Student: A tryptophan stands out among the charged helices of this site on TtgW, a putative bacterial HTH-type transcriptional regulator. Here are the target and a 64-residue minibinder.

Target: MKADKSSARVTLDRNEWIEAAIDVLAEQGVQGMRIEVLAKNFGVTKGSFYWHFKDRQDLVDGVLQTWRDGRIRDIDKQTGASPGREREQLLHLIDVYGATRNRKGISIELAVREWARRDAQAAAIVEEVDSWRLQCTRQLFVRRGVSDEEAKSRSLLLYAYVFGQSLMACERYDPAIGELKRWIAELIVKE

Starting binder: MDDELEAFYARFDRAPKSERRALVERMLARVEAEAPGLLPQSADYYRRKVRMALKRSELSQDPD

Predicted complex (target, then binder):
């Protein structure tokens, strides 16, 4: 009861609950995404959660929708290359997924994909995002003059490579690992 | 950028609450300077972590 005055002054809004949940998902997986864990982390009540969400499933829906919408926006931005810049855009896509400074964004990606292995709702969302990323990247290849049939395969190869390499612990495989990765990127995007 | 986030947390935790908003704004400016070289999901991660530090501080109700 006395916490109501303090809670009324500062509390989490719906989007802040979702953002907190995304960070927990990335760090602890879906089993860490619990109302009591989130509430404790921020010193707020479980009651304040229910001002914004009907139940945990409502939070889960919000998290997945937010992730999907963010991925779609980013894909649109990342594949909106100016005419003549498609090769550069494709090489950039491969490079940012491989950069160690991007591990935090990749950990969120992998956490959602691990969730999707055991949850049909998450799997459907990942499928929507992947369908869009493949479609957009395919168009970059078509605009470079690659046949549509080959563009399908190259877009699939590109994302199989970038997601696959994010799981590999191979930086010490070869002193010239950066050159090997550049060679692979060039192979994927060659005309 | 992870080292910079850890340094930010150390400075933030030592600072009086009256200075914490300014620390957050400087760190967010640093994140925005790095954002073109980051995957958007990574840039969003750092923005969230920095903003949530201030939110957590506000929720603690410690006047200083």
């Amino acid at each position: 009861m006395k916490a109501d005055k303090s809670s009324a002054r500062v509390t989490l809004d719906r989007n802040e609950w979702i953002e907190a949940a995304i960070d927990v998902l990335a760090e602890q997986g879906v089993q860490g995404m619990r109302i009591e864990v989130l509430a404790k982390n921020f010193g707020v009540t479980k009651g304040s959660f229910y001002w914004h969400f009907k139940d945990r499933q409502d939070l889960v829906d919000g998290v997945l929708q937010t992730w999907r919408d963010g991925r779609i926006r980013d894909i649109d931005k990342q594949t909106g290359a100016s005419p003549g810049r498609e090769r550069e855009q494709l090489l950039h896509l491969i490079d940012v997924y491989g950069a160690t400074r991007n591990r935090k964004g990749i950990s969120i990606e992998l956490a959602v994909r691990e969730w999707a292995r055991r949850d049909a709702q998450a799997a459907a969302i990942v499928e929507e995002v992947d369908s869009w990323r493949l479609q957009c990247t395919r168009q970059l290849f078509v605009r470079r003059g690659v046949s549509d049939e080959e563009a399908k395969s190259r877009s699939l190869l590109l994302y199989a490579y970038v997601f696959g390499q994010s799981l590999m612990a191979c930086e010490r495989y070869d002193p010239a690992i950066g050159e090997l990765k550049r060679w692979i990127a060039e192979l994927i995007v060659k005309e | 950028m992870d080292d910079e986030l850890e340094a930010f947390y150390a400075r933030f935790d030592r600072a009086p609450k009256s200075e914490r908003r300014a620390l957050v704004e400087r760190m967010l400016a640093r994140v925005e300077a790095e954002a073109p070289g980051l995957l958007p999901q990574s840039a969003d991660y750092y923005r969230r972590k920095v903003r949530m530090a201030l939110k957590r501080s506000e929720l603690s109700q410690d006047p200083d």

How does the binder sit?

Tutor: Its third helix runs along the site, from target W67 at one end to target V10 and F42 at the other. Every structure and change in binding described here is computed, and none is measured.

Student: What happens with K49I and Q61H, both in that helix?

Tutor: The mutant is far inferior by the score and has no reliable pose. Binder K49 forms a salt bridge with target E27, which isoleucine cannot do, while Q61 has no steady contact. The lost charge is the likelier cause, though this pair cannot separate the two.

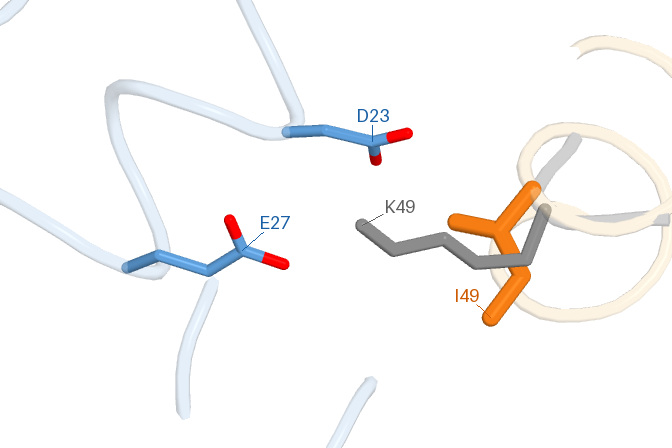
K49I is overlaid on the earlier pose near target D23 and E27, with the old side chain gray, the new one orange and target residues blue. Each close-up shows one of several predicted models, with close polar atoms joined by dashes; a bond that most other predictions lack is treated as absent in the text.

Student: And P40L, D44S and K49M?

Tutor: The modelled interaction is about unchanged, so we keep the starting design. Binder P40 rests on target D74; L40 rests on G70 and hydrogen-bonds to D74 through its backbone. S44 removes a negative charge near D74, while M49 gives up the E27 salt bridge and only grazes target D23. The binder shifts, gaining backbone bonds to target K77 and H92 but losing its Q41 bonds to W67 and E109. Gains and losses may cancel.

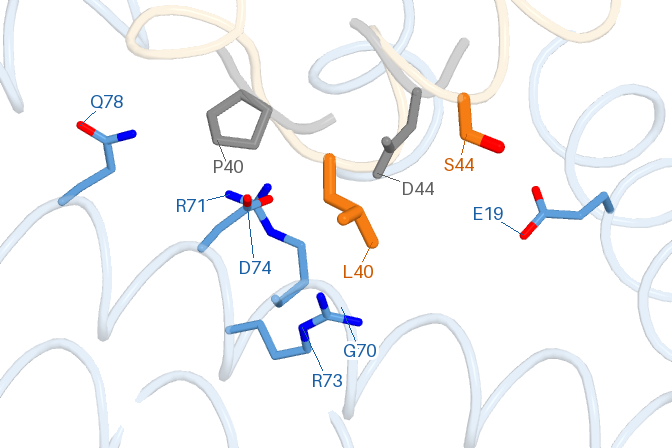
P40L and D44S are shown with target E19, G70, R71 and D74.

Student: What about K49Q alone?

Tutor: It is computed to be unfavorable, and the binder's placement becomes uncertain. Glutamine is polar but neutral, so this design probably misses the attraction between lysine and target E27.

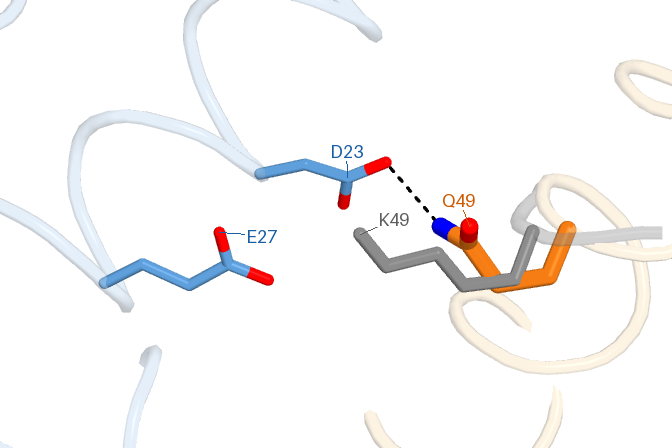
K49Q is shown beside target D23 and E27.

Student: Farther along the helix, what does M52F do?

Tutor: The modelled interaction gets stronger, making this the best design so far. Methionine touches target E16 and F42; phenylalanine keeps both and adds E19 and A20. The broad ring seems to cover more of the nonpolar surface, including the carbon stems of the glutamates.

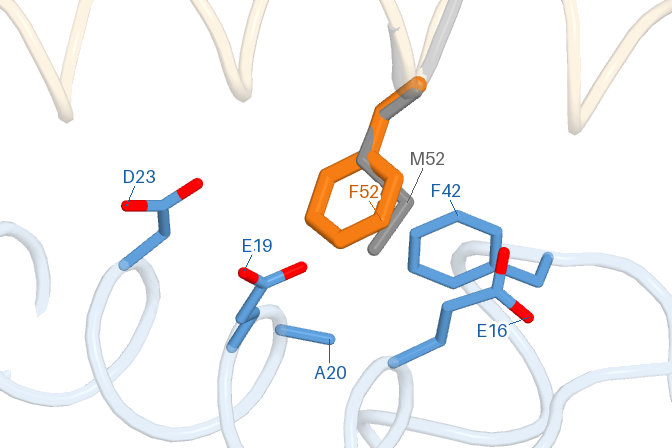
M52F is shown among target E16, E19, A20 and F42.

Student: With F52 in place, how do Q41D and S42A fare?

Tutor: They are expected to hurt. Binder Q41 hydrogen-bonds to target W67, E109 and the G105 backbone. Aspartate loses those bonds and brings a negative charge near target D74 and E109. Binder S42 bonds to target N102 and G105, whereas alanine merely leans on N102. Binder Y46 also leaves target K104. Either mutation could be responsible.

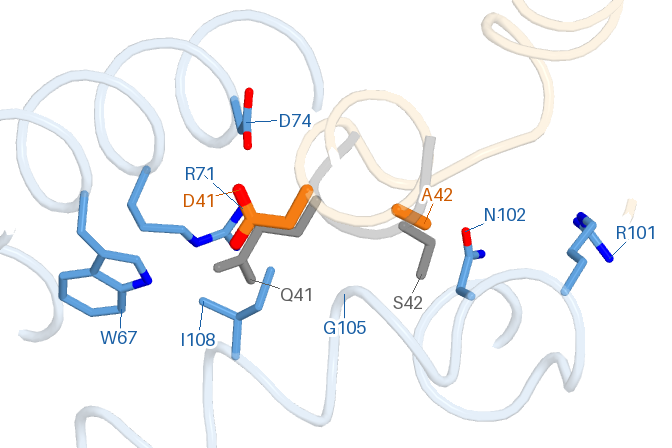
Q41D and S42A are shown with target W67, D74, N102 and G105.

Student: What about L38M, in the preceding loop, with K49Q?

Tutor: This mutant is far inferior by the score. Binder L38 lies against target R101 and K49 pairs with target E27, but no trustworthy pose shows what their replacements do.

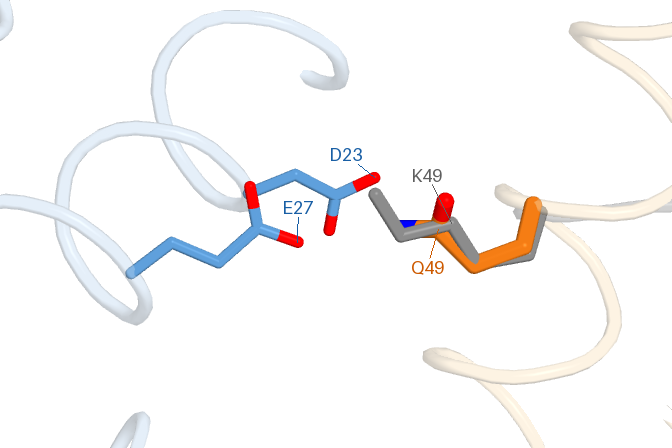
K49Q from this pair is overlaid on the earlier pose near target D23 and E27.

Student: And K49Q alone, now on the F52 design?

Tutor: The modelled interaction gets much weaker, again without a dependable pose. The ring at 52 apparently cannot make up for the lost salt bridge, and this mutation alone could account for the previous result.

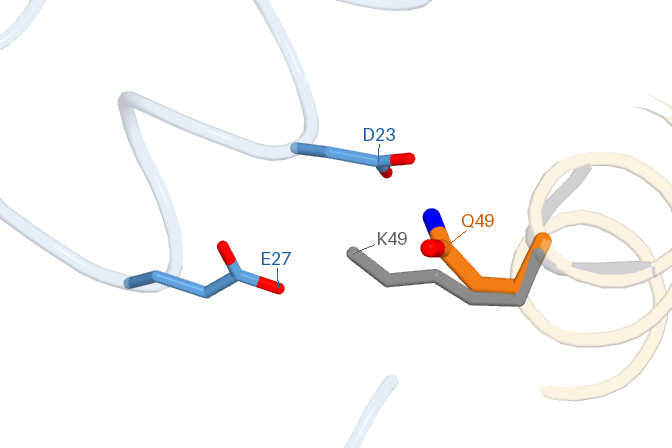
K49Q is superimposed on the F52 design's pose beside target D23 and E27.

Student: Suppose L38M and K49Q come with P63D, in the tail?

Tutor: That is computed to be strongly unfavorable, with no settled placement. Binder P63 has no lasting contact with the target, and aspartate there does not offset the other mutations.

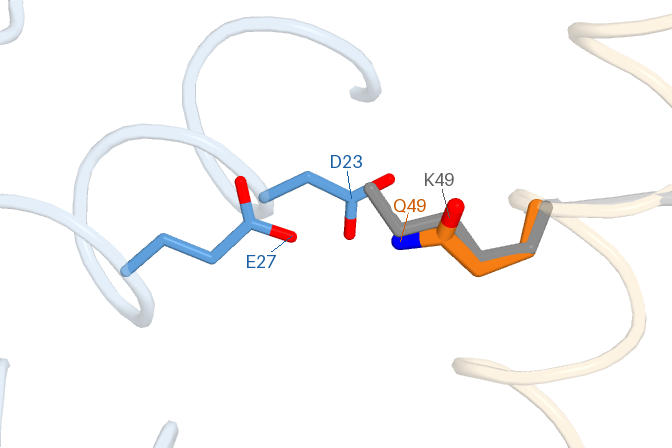
K49Q from this triple mutant is laid onto the earlier pose near target D23 and E27.

Student: What does Q41A do?

Tutor: It is expected to hurt greatly, and the pose becomes unreliable. Besides its hydrogen bonds, binder Q41 fits against target R71, G105 and I108. A methyl group offers neither the reach nor the amide, so this single mutation suggests that Q41 is an anchor.

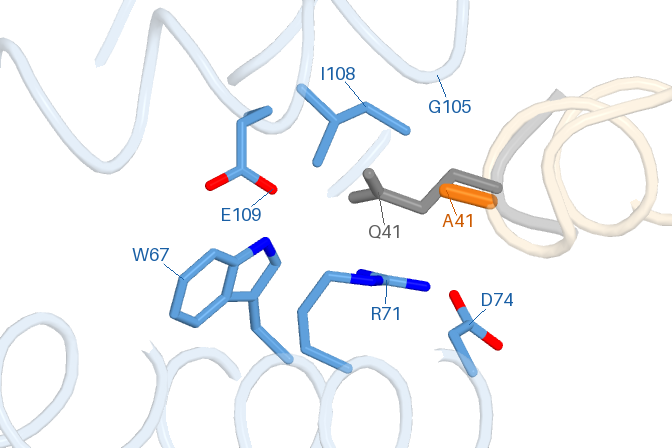
Q41A is shown with target W67, R71, G105, I108 and E109.

Student: How about S42N with Y46F?

Tutor: The modelled interaction gets much weaker, with no clear pose. Binder S42 bonds to the target backbone at N102 and G105, where asparagine may be too bulky. Binder Y46 rests on target K104, and phenylalanine keeps its ring but lacks the hydroxyl. I suspect position 42, though neither mutation is isolated.

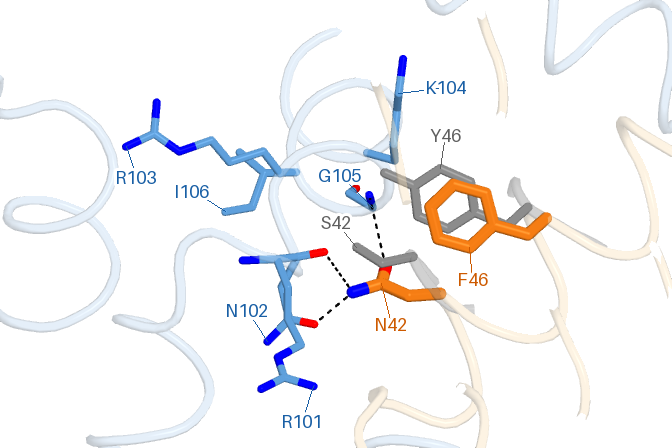
S42N and Y46F are shown near target N102, K104 and G105.

Student: Next, L38M, Y46N and K49Q together?

Tutor: The mutant is superior by the score and becomes the best design so far. N46 hydrogen-bonds to target N102 in place of tyrosine's contact with K104. Q49 bonds to target D23, replacing the E27 salt bridge, and M38 leaves target R101 to brush V96. Binder L39 moves from target V96 and N102 to G105, while binder M1 and P36 pick up target N102 and H92.

The other two mutations fare badly as a pair, so Y46N makes the difference in this background. Perhaps its smaller side chain lets the binder settle where glutamine can reach D23.

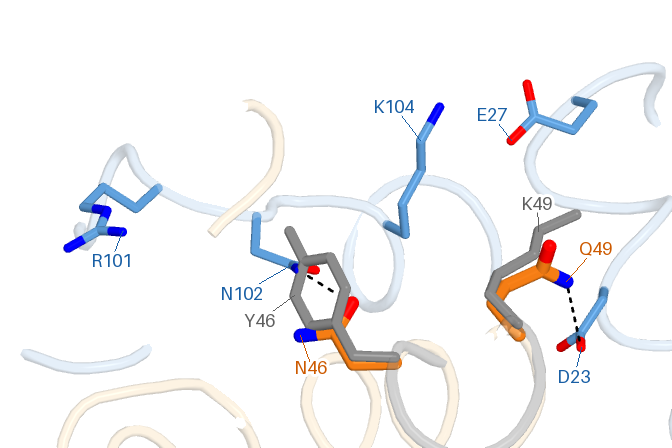
K49Q and Y46N are shown with target D23, E27, N102 and K104.

Student: Building on that, what about Q41N, D44S and R56Q?

Tutor: They are computed to be very unfavorable, and no convincing pose emerges. Asparagine is a carbon shorter than glutamine and may fall short of target W67 and E109. Binder R56, which lies on target F42, is shortened too. Removing the binder's D44 charge near target D74 should ease repulsion, but any benefit is hidden in this combination.

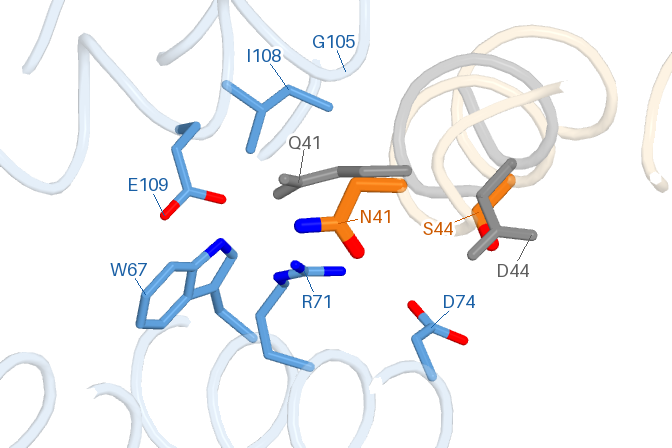
Q41N and D44S are shown near target W67, R71, D74 and E109.

Student: And Y9L in the first helix, with V50A in the third?

Tutor: They are expected to help, and both carry forward in the best design so far. Neither position steadily touches the target before or after, and binder E34 even loses a salt bridge with target R101. The contacts do not explain the gain; altered packing within the binder is one possibility.

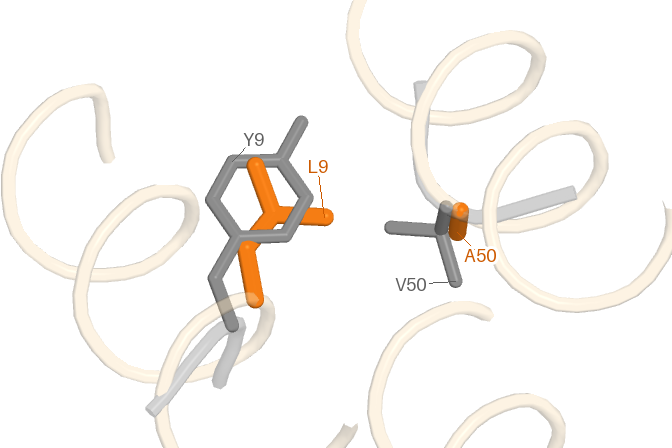
Y9L and V50A are shown, with no target residue close enough to draw.

Student: What happens with R48I?

Tutor: The modelled interaction gets far weaker, and the placement is doubtful. Binder R48 lies along target E19 and D23 and forms a salt bridge with D23. Short, branched and uncharged, isoleucine seems poorly suited to this acidic patch.

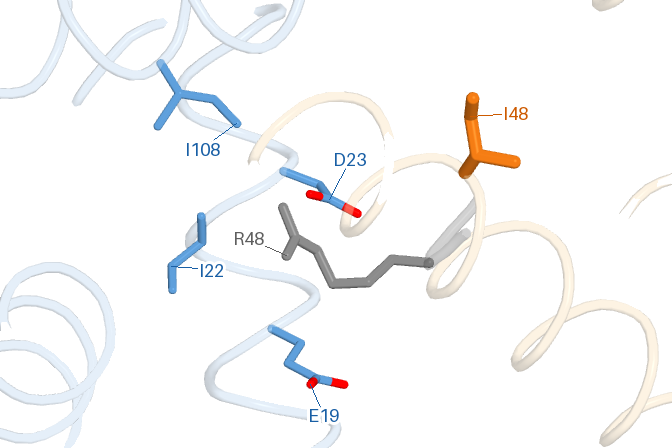
R48I is overlaid on the earlier pose near target E19, I22 and D23.

Student: How do R48K, Q49R and R56M compare?

Tutor: That mutant is far inferior by the score, with no credible pose. Lysine keeps the charge at 48 but lacks arginine's flat, multiply bonding tip. Arginine at 49 replaces the amide bonded to target D23, and methionine replaces the arginine on target F42. Any of them could matter, but extra positive charge near the acidic patch is evidently no guarantee.

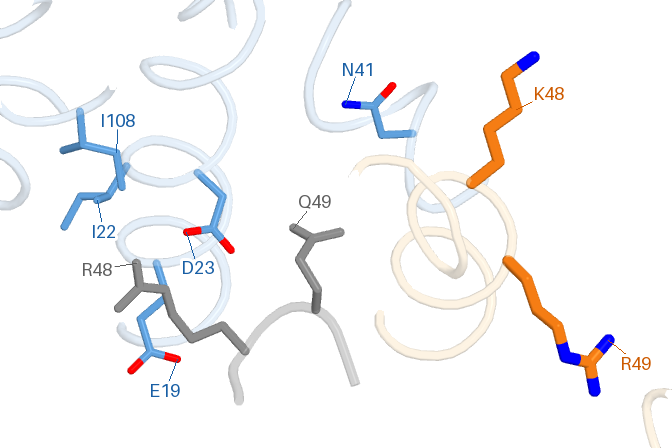
R48K and Q49R are laid onto the earlier pose near target E19, I22 and D23.

Student: And M38L, restoring the original leucine?

Tutor: It is computed to be unfavorable, so methionine stays. In the best design so far, M38 lies against target N102. Leucine returns to target R101, and although binder K55 gains contact with target F42, that does not compensate. The flexible, unbranched methionine may fit this arrangement better.

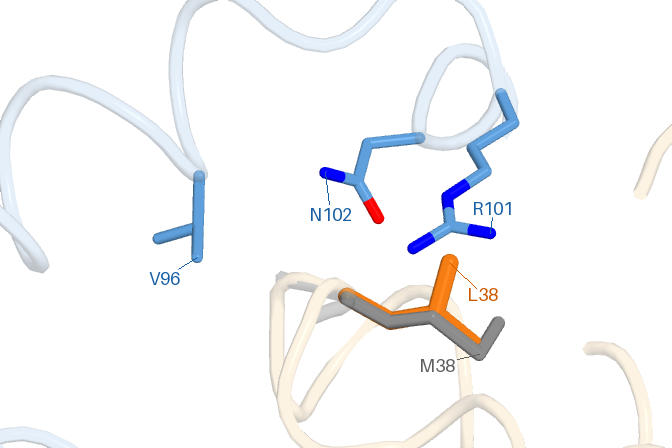
M38L is shown with target V96, R101 and N102.

Student: Which design comes out best overall?

Tutor: The one carrying Y9L, L38M, Y46N, K49Q, V50A and M52F. It is far superior to the start by the score, and its interface is predicted with confidence.

Final binder: MDDELEAFLARFDRAPKSERRALVERMLARVEAEAPGMLPQSADYNRRQARFALKRSELSQDPD

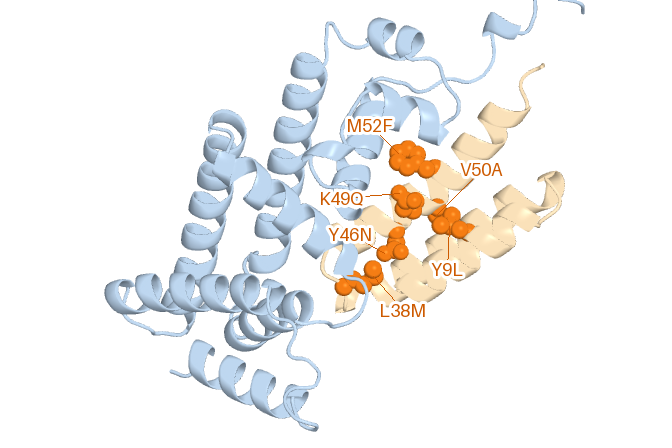
The final complex shows the target in pale blue, the binder in pale orange and the side chains that differ from the start as orange spheres.

Student: So what does this target want from a binder?

Tutor: The predictions favor glutamine at binder position 41, reaching target W67, G105 and E109, and arginine at 48 against target D23. They favor phenylalanine at 52 over target A20 and F42, and methionine at 38 in the final arrangement. Serine at 42 appears to suit the target backbone at N102 and G105, though it is never changed alone. Position 49 depends on context: lysine is favored over glutamine with Y46, while glutamine works alongside N46 and M38. Leucine at 9 with alanine at 50 is favored for unclear reasons.

Binder L39, Y45, K55 and L59 also line the modelled interface, but go untested. The predictions argue against shortening residue 41 or making it acidic, putting isoleucine at 48, and removing the charge at 49 without accompanying changes.